How can a small protein hold on to a surface that offers few polar partners? The site here, on a DUF3703 domain-containing protein from Sphingomonadales, is a largely hydrophobic stretch of helices bordered by loops, and the binder is a 91-residue helical miniprotein. Every structure and binding effect described is computed, and none is measured.

Target sequence: MLRGRGDEDRRTAYAAEREHHRRARDGGQWAAAWSHLERAHILAQPDFRLHLVSHVDMLRFALARRDGREVVGQLLRIALVPLGSLTGRLPTGNIGRARVSAFAPMPVPDDLQSYLQQDAS

Starting binder sequence: MSKIRVFLLLALLFVAVAFGNDKLYQNVLKLIDELSGDKKSLKAMKKLFNEHPDEIKESFKKMKKAYKEGNEEAVKELFAEFYEKFKDYFQ

Predicted complex (target, then binder):
Amino acid sequence: MLRGRGDEDRRTAYAAEREHHRRARDGGQWAAAWSHLERAHILAQPDFRLHLVSHVDMLRFALARRDGREVVGQLLRIALVPLGSLTGRLPTGNIGRARVSAFAPMPVPDDLQSYLQQDAS
Amino acid sequence: MSKIRVFLLLALLFVAVAFGNDKLYQNVLKLIDELSGDKKSLKAMKKLFNEHPDEIKESFKKMKKAYKEGNEEAVKELFAEFYEKFKDYFQ
Repeated sequence: MLRGRGDEDRRTAYAAEREHHRRARDGGQWAAAWSHLERAHILAQPDFRLHLVSHVDMLRFALARRDGREVVGQLLRIALVPLGSLTGRLPTGNIGRARVSAFAPMPVPDDLQSYLQQDAS
Repeated sequence: MSKIRVFLLLALLFVAVAFGNDKLYQNVLKLIDELSGDKKSLKAMKKLFNEHPDEIKESFKKMKKAYKEGNEEAVKELFAEFYEKFKDYFQ
């Protein structure tokens, strides 16, 4: 079956979003840089390691931008990663930002939906 | 050590406790090393876990229960208590 390939495709998309973030960040495009981290977080949630790394990336960027609210939120989010993985409470589409609840499902962007539509059967 | 760094190390300790097996635990230690850039923080974390393993595990269990119930405010309060209790290991 091709269900395992969905995980590799999602990990590749995640890596692409991280690269797009770096380019936007280096170009001083702060809103785009955040958007790519948010997209990376959506892709990362099903994988414990990627999920943890996505929040570390957000923390690093928040520190560079001196965004204190975001820094505190990302620190808490890092502590929550294992709780989400162990309980299965990982709300689909959550963008991972401090301004949104860690428990809120959110609309998945159209171009990311295929990476999250994996049949568990 | 700054409060932000201490908060991060305590959050990463929770990650390590959740997956206290050889492979995942080692991956978390490697991440800590990459983020902190010094061995003093890692040594303090190991000391904390070796001296208070049951308290750390109990704090984690309480937070896991609150998280499973969807109680975001309780999770925040429980982590704040954990931080206050153990922050001095990283002074």

Each step edits the binder and is compared with the working design, the best version so far.

What comes of glutamine in place of Ile4 and leucine in place of Lys64? The variant is level by the score, so the working design stays. In helix 1, Gln4 keeps the target's Val71 and trades Leu63 for Leu75. In helix 4, Leu64 adds the target's Leu86 to the Leu83 and Thr87 that lysine already meets. The extra hydrophobic contact brings no net gain in this pairing.

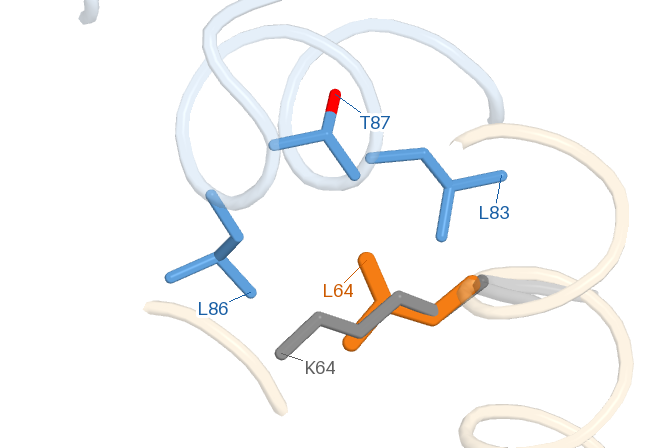
Leucine in place of Lys64 beside the target's Leu83, Leu86 and Thr87, with the old side chain gray, the new one orange and target residues blue. Only one of the repeated predictions is pictured each time, with dashes for its possible hydrogen bonds; the discussion ignores those that don't recur across predictions.

What does aspartate in place of Leu24 do? It is superior by the score and enters the working design. Neither residue at this helix 2 position touches the target steadily, and the binder's Phe19 loses the target's Pro82, so the contacts do not explain the gain. A charged side chain may simply suit this spot better than an unburied leucine.

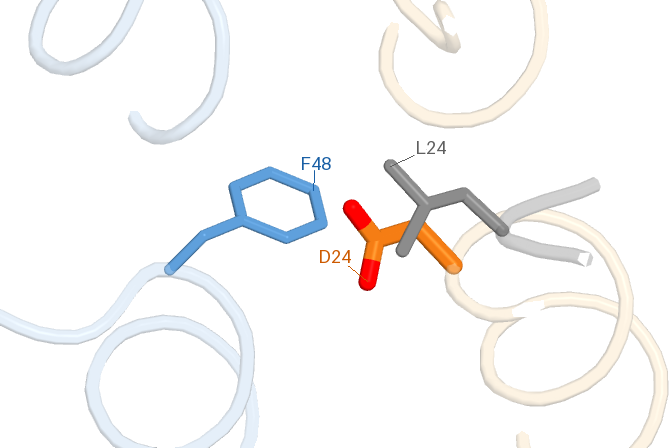
Aspartate in place of Leu24, with the target's Phe48.

How does the binder fare with tyrosine in place of Leu35 and phenylalanine in place of Met63? It is far inferior by the score, and no reliable complex is predicted. Leu35 in helix 2 normally rests on the target's Val56, and Met63 in helix 4 on the target's Leu83. Rigid rings may fit poorly where aliphatic or flexible chains sat, though either edit could be responsible.

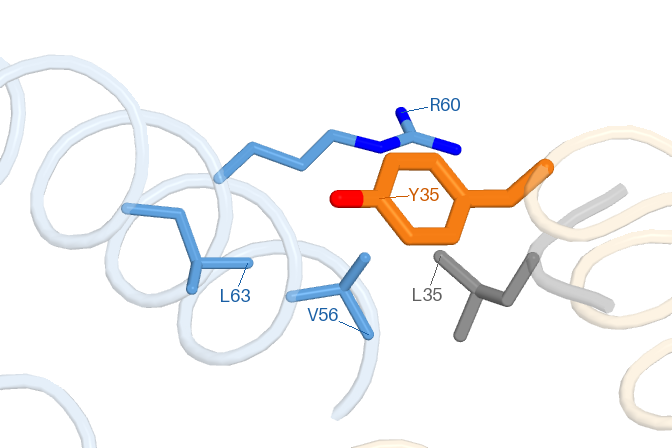
Tyrosine in place of Leu35, overlaid on the earlier pose, with the target's Val56, Arg60 and Leu63.

What about lysine in place of Ala11 with tyrosine in place of Phe79? This pair is far inferior by the score and leaves the binding mode uncertain. The small Ala11 of helix 1 lies against the target's Ile78 and Ala79, where a long, charged chain probably lacks room. Phe79 in helix 5 also meets the target's Ala79, and tyrosine would bring a hydroxyl to that nonpolar patch.

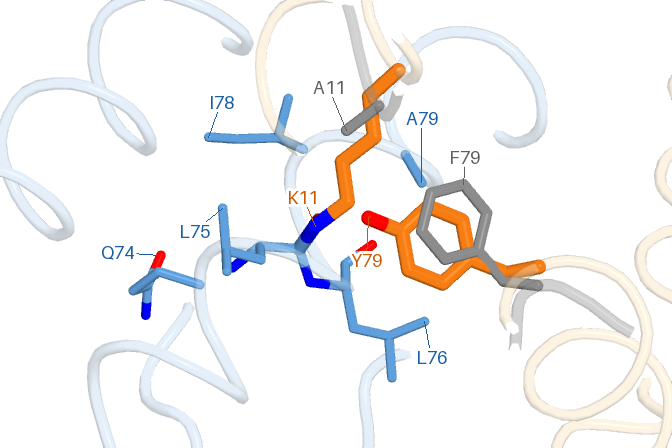
Lysine in place of Ala11 and tyrosine in place of Phe79, with the target's Gln74, Leu75, Leu76, Ile78 and Ala79.

What follows from glutamine in place of Lys68 and tyrosine in place of Glu72? By the score the result is far inferior, with no dependable placement on the target. Lys68 in helix 4 touches the target's Thr87 and hydrogen-bonds to Arg89 through its own backbone, as glutamine could too. Glu72 in helix 5 lies against the target's Ser101 and Phe103 and hydrogen-bonds to Ser101 and the backbone of Ala102. Losing that carboxylate seems the likelier cause.

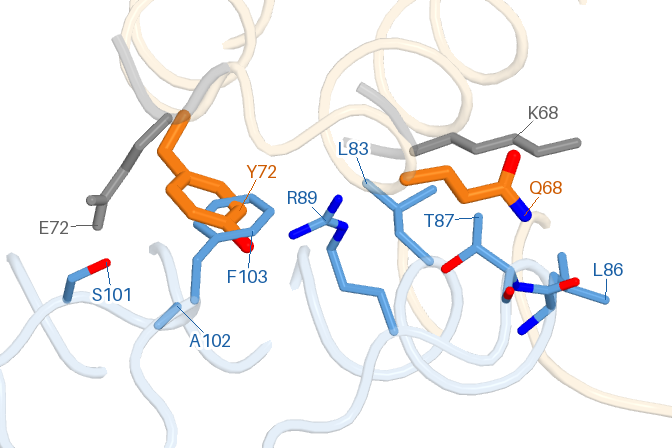
Tyrosine in place of Glu72 and glutamine in place of Lys68, overlaid on the earlier pose, with target residues including Thr87, Arg89, Ser101, Ala102 and Phe103.

Where do glutamine in place of Leu35 and arginine in place of Phe79 lead? They are far inferior by the score, and the predicted complex is unreliable. The original side chains cover the target's Val56 and Ala79. Neither offers a side-chain partner for an amide or a positive charge, so the new groups would probably give up water without compensation.

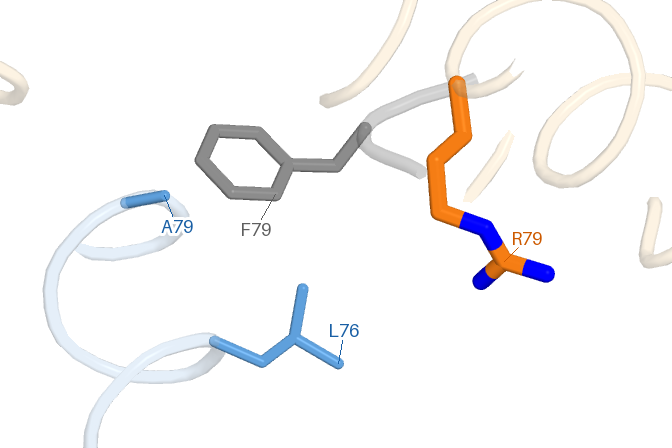
Arginine in place of Phe79, overlaid on the earlier pose, with the target's Leu76 and Ala79.

What is the effect of methionine in place of Phe7 and leucine in place of Val75? The variant is superior by the score and becomes the working design. The binder's Val75 in helix 5 only grazes the target's Leu80, whereas the longer leucine settles against both Leu80 and Phe103. Met7 in helix 1 keeps the target's Leu75 but releases Leu76, which the binder's Phe79 picks up. The binder's Phe60, Met63 and Lys76 each lose some contact. Better filling near the target's Phe103 is a plausible reason, but the edits cannot be separated.

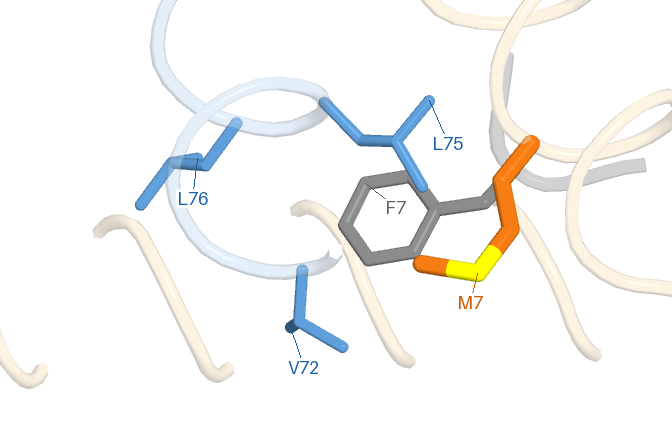
Methionine in place of Phe7, with the target's Val72, Leu75 and Leu76.

How do valine in place of Met63 and isoleucine in place of Phe79 compare? They are far inferior by the score. Val63 makes firmer contact with the target's Leu83 than methionine did, but Ile79 holds only Leu76 and lets go of Ala79. The binder's Phe14, Phe19 and Asp24 gain contacts, while its Ala11, Val15 and Leu35 lose the target's Ile78, Leu52 and Val56, respectively. Both edits remain hydrophobic, which suggests that shape matters too.

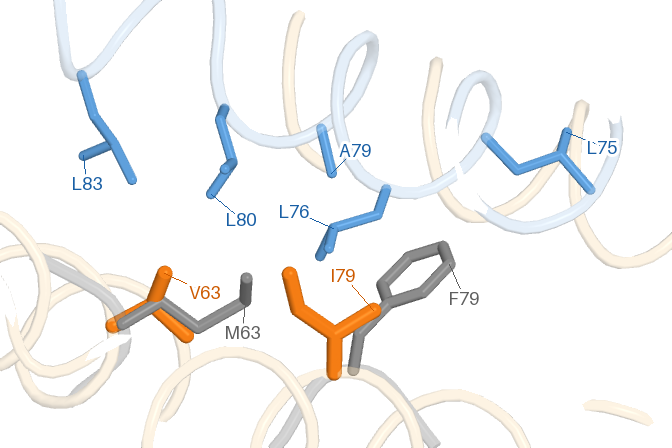
Isoleucine in place of Phe79 and valine in place of Met63, with the target's Leu75, Leu76, Ala79, Leu80 and Leu83.

What happens with glutamate in place of Ala18 and glutamine in place of Phe79? The score marks the pair far inferior, and no trustworthy arrangement emerges. Ala18 in helix 1 sits on the target's Pro82, an unpromising neighbor for a carboxylate, and glutamine replaces the ring covering the target's Leu76 and Ala79. Tyrosine, arginine, isoleucine and glutamine at binder position 79 all accompany large losses. That suggests a need for phenylalanine's flat, nonpolar face, although each comes with a second edit.

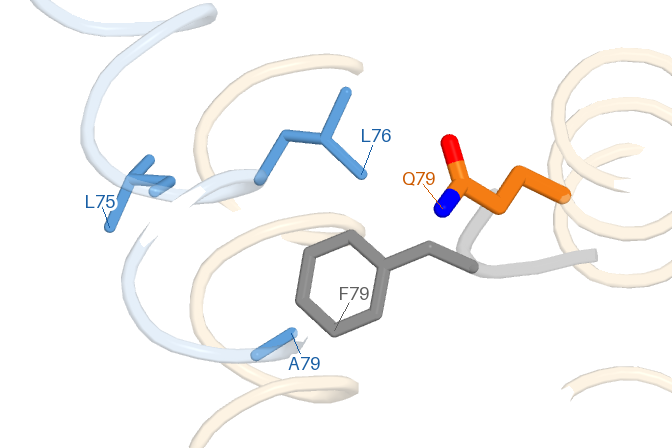
Glutamine in place of Phe79, with the target's Leu75, Leu76 and Ala79.

What do methionine in place of Ile4 and isoleucine in place of Tyr67 produce? The design is far inferior by the score and cannot be placed with confidence. Ile4 meets the target's Leu63 and Val71, but its position has already accepted glutamine. Suspicion falls on losing Tyr67 in helix 4, which spans the target's Leu80, Leu83, Gly84, Thr87, Arg89 and Phe103 and hydrogen-bonds to the Arg89 backbone. Isoleucine has neither that reach nor a hydroxyl.

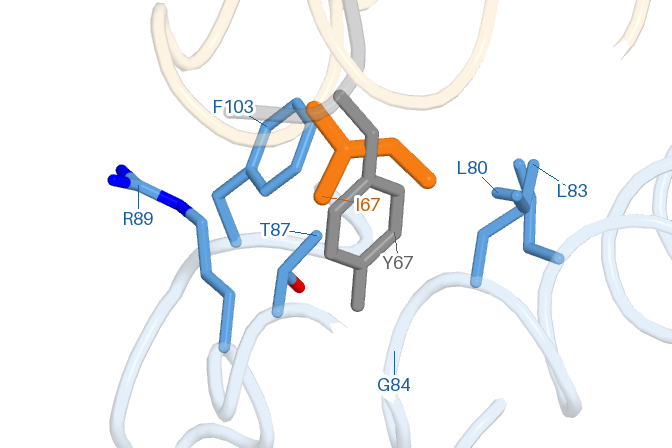
Isoleucine in place of Tyr67, with the target's Leu80, Leu83, Gly84, Thr87, Arg89 and Phe103.

How does the score respond to methionine in place of Phe19 and tyrosine in place of Phe60? It is essentially unchanged, and neither edit is kept. Met19, in the loop after helix 1, meets the target's Phe48 just as the ring did. Tyr60 in helix 4 retains the target's Leu83 but loses Leu86. Elsewhere, the binder's Val15 gains the target's Ile78 and its Lys64 loses Thr87, small shifts that may cancel.

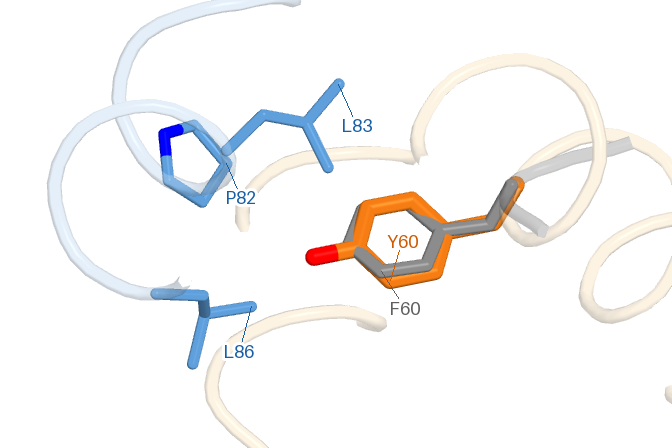
Tyrosine in place of Phe60, with the target's Pro82, Leu83 and Leu86.

What if proline in place of Val15 accompanies methionine in place of Phe19? This combination is superior by the score, and both edits join the working design. Pro15 in helix 1 keeps valine's contacts with the target's Phe48, Leu52 and Pro82, while Met19 now reaches beyond Phe48 to Pro82, Ser85 and Leu86. The binder's Leu12 gains the target's Leu52 and Ile78, and its Phe14 gains Ala79, though its Tyr67 loses Thr87. Methionine lacked this reach in the previous step, so proline may reshape the end of the helix and let the flexible chain lie across the target.

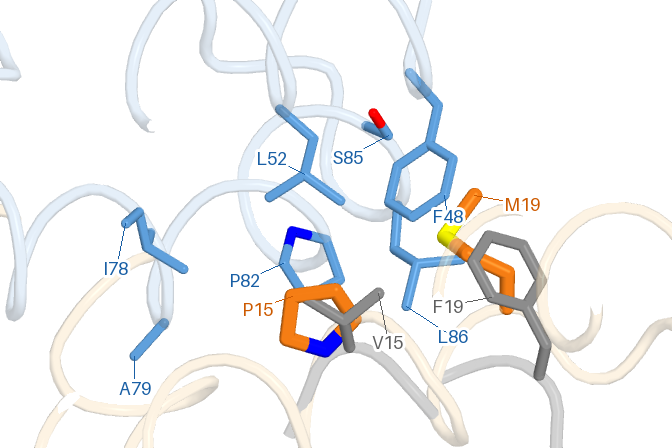
Proline in place of Val15 and methionine in place of Phe19, with the target's Phe48, Leu52, Ile78, Ala79, Pro82, Ser85 and Leu86.

What changes with threonine in place of Ile4 and lysine in place of Glu69? By the score they roughly tie with the working design, which stands. The smaller Thr4 only brushes the target's Leu63, Val71 and Leu75, and position 69 in helix 4 hardly meets the target's Arg89 with either charge. Both positions appear peripheral.

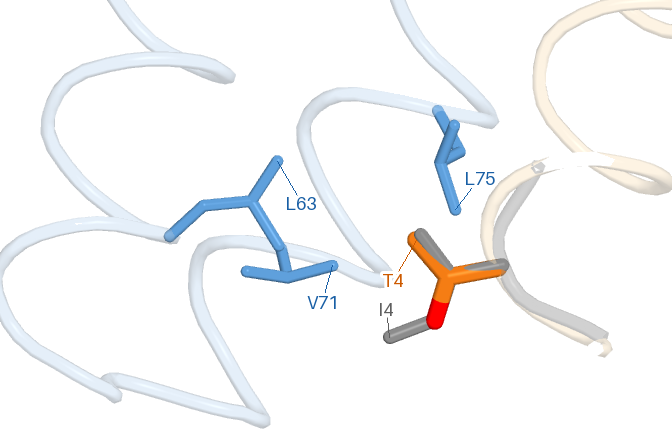
Threonine in place of Ile4, with the target's Leu63, Val71 and Leu75.

What results from phenylalanine in place of Leu8 and glycine in place of Lys64? The pair is inferior by the score. Phe8 in helix 1 adds the target's Ile78 to Leu59 and Leu75, but the binder's Leu12 loses Ile78 and its Met19 loses Pro82 and Ser85. Gly64 gives up the target's Thr87 and nearly all contact with Leu83. The ring may crowd its neighbors, or glycine may leave a gap and loosen helix 4.

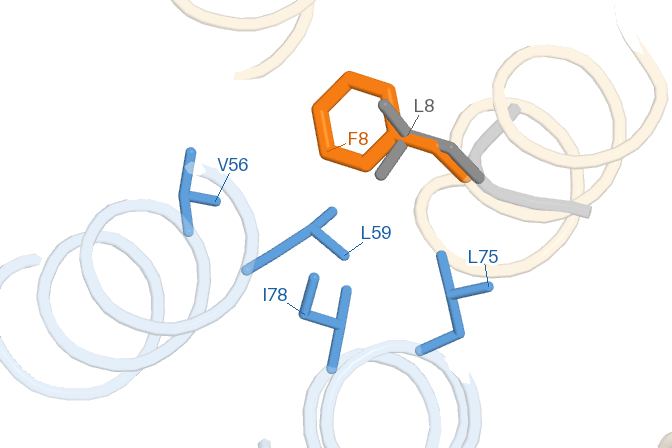
Phenylalanine in place of Leu8, with the target's Val56, Leu59, Leu75 and Ile78.

How do glutamate in place of Lys23 and leucine in place of Lys68 perform? The score is about the same, so they are not adopted. Position 23 in helix 2 has no lasting target contact either way. Leu68 preserves both the contact with the target's Thr87 and the hydrogen bond to Arg89, which uses the binder's backbone. Lysine thus seems dispensable here, pointing further to Glu72 in the earlier loss.

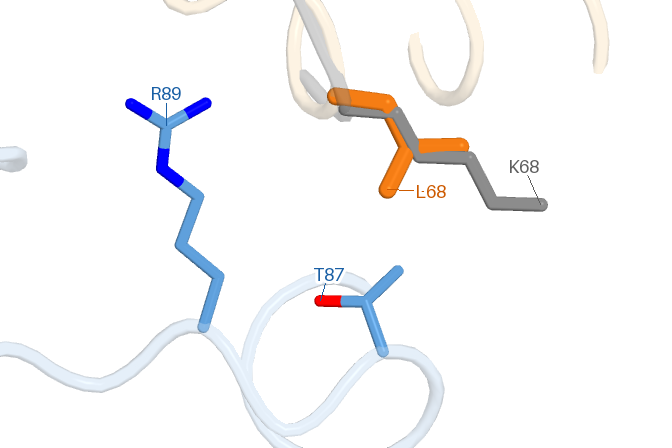
Leucine in place of Lys68, with the target's Thr87 and Arg89.

What do lysine in place of Pro15 and histidine in place of Lys76 bring? They are far inferior by the score, and the binder shifts on the target. Lys15 abandons the target's Phe48, Leu52 and Pro82, and the binder's Ile4 and Leu8 lose Leu63, Val71 and Leu59, although its Tyr67 regains Thr87. Position 76 in helix 5 just skims the target's Leu76 before and after. The likelier cause is a charge in a hydrophobic hollow that accepts valine or proline.

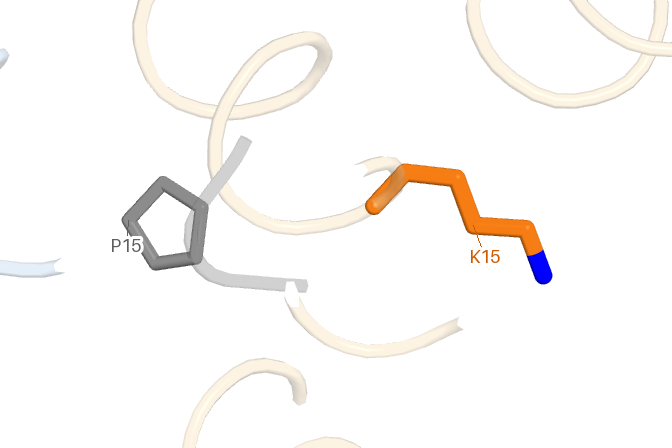
Lysine in place of Pro15, with the old binder overlaid on the new pose and no target residue near enough to draw.

What is the outcome of proline in place of Lys3 and leucine in place of Phe14? It is far inferior by the score. Position 3 has no stable target contact with either residue. Leu14 only grazes the target's Ala79 and Pro82, whereas phenylalanine lay firmly on Ala79, and the binder's Leu31 loses the target's Val56. These modest changes hardly account for so large a drop, and either edit may disturb helix 1.

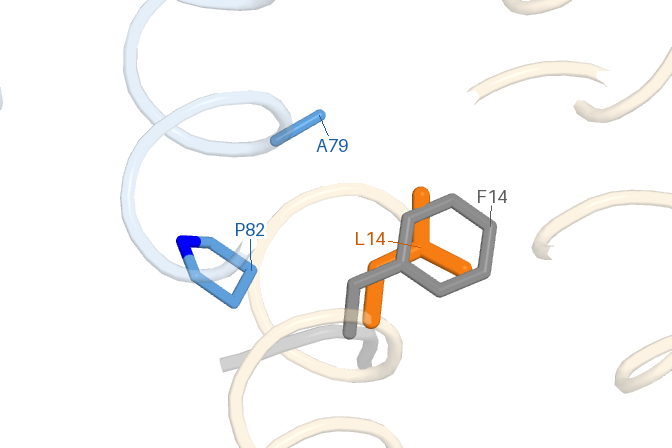
Leucine in place of Phe14, with the target's Ala79 and Pro82.

What about lysine in place of Leu8 and methionine in place of Phe60? The score rates them far inferior. Lys8 still lies on the target's Leu59 and Leu75, but brings a charge between them. Met60 scarcely reaches the target's Leu83, where the ring covered Pro82, Leu83 and Leu86. The binder's Ile4, Ala11 and Leu12 also lose contacts, while its Tyr67 regains the target's Thr87. A buried charge and a missing ring could each weaken predicted binding.

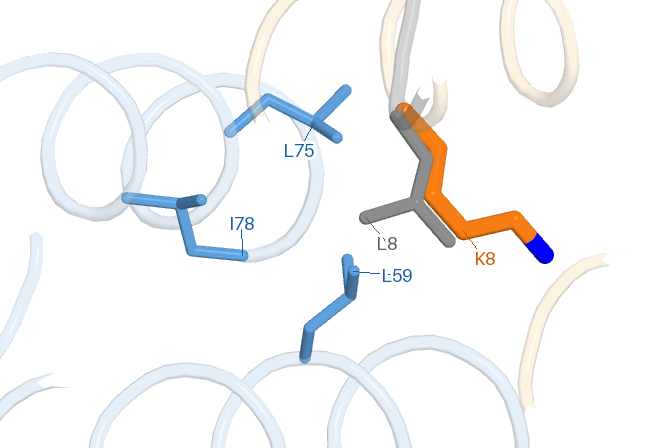
Lysine in place of Leu8, with the target's Leu59, Leu75 and Ile78.

The best design overall carries Met7, Pro15, Met19, Asp24 and Leu75. It is far superior to the start by the score, and its interface is predicted with confidence.

Final binder sequence: MSKIRVMLLLALLFPAVAMGNDKDYQNVLKLIDELSGDKKSLKAMKKLFNEHPDEIKESFKKMKKAYKEGNEEALKELFAEFYEKFKDYFQ

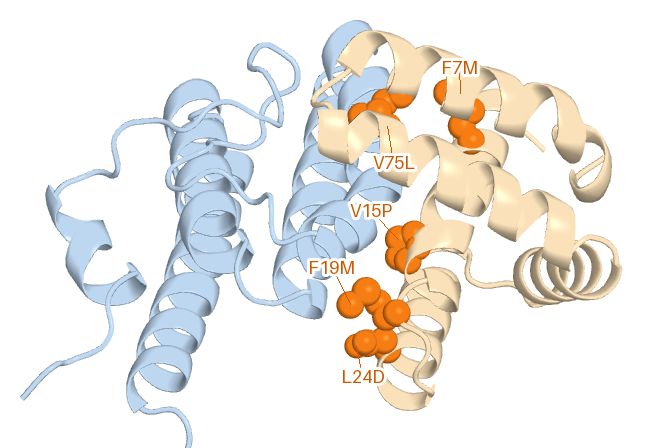
The final complex, with the target pale blue, the binder pale orange and side chains that differ from the start as orange spheres.

The predictions favor a closely fitted nonpolar face, though paired edits leave most individual preferences as inferences. Along binder helix 1, that means methionine at 7 and leucine at 8 against the target's Leu75, leucine at 12, and small alanines at 11 and 18. A compact proline at 15 with a flexible methionine at 19 covers the region around the target's Phe48 and Pro82. Binder Leu31 and Leu35 cover Val56, and binder Leu75 reaches Leu80 and Phe103. Rings are favored at binder positions 14, 60 and 79, over the target's Leu76, Ala79 and Leu83. At the target's loops, binder Tyr67 and Glu72 supply hydrogen bonds to Arg89, Ser101 and Ala102.

Binder positions 4, 23, 68 and 69 appear tolerant, and 24 favors aspartate over leucine. The predictions argue against charged or polar groups at 8, 11, 15, 18, 35 and 79, glycine at 64, and any replacement that sacrifices the fit of Phe79 or the hydrogen bonds of Tyr67 and Glu72.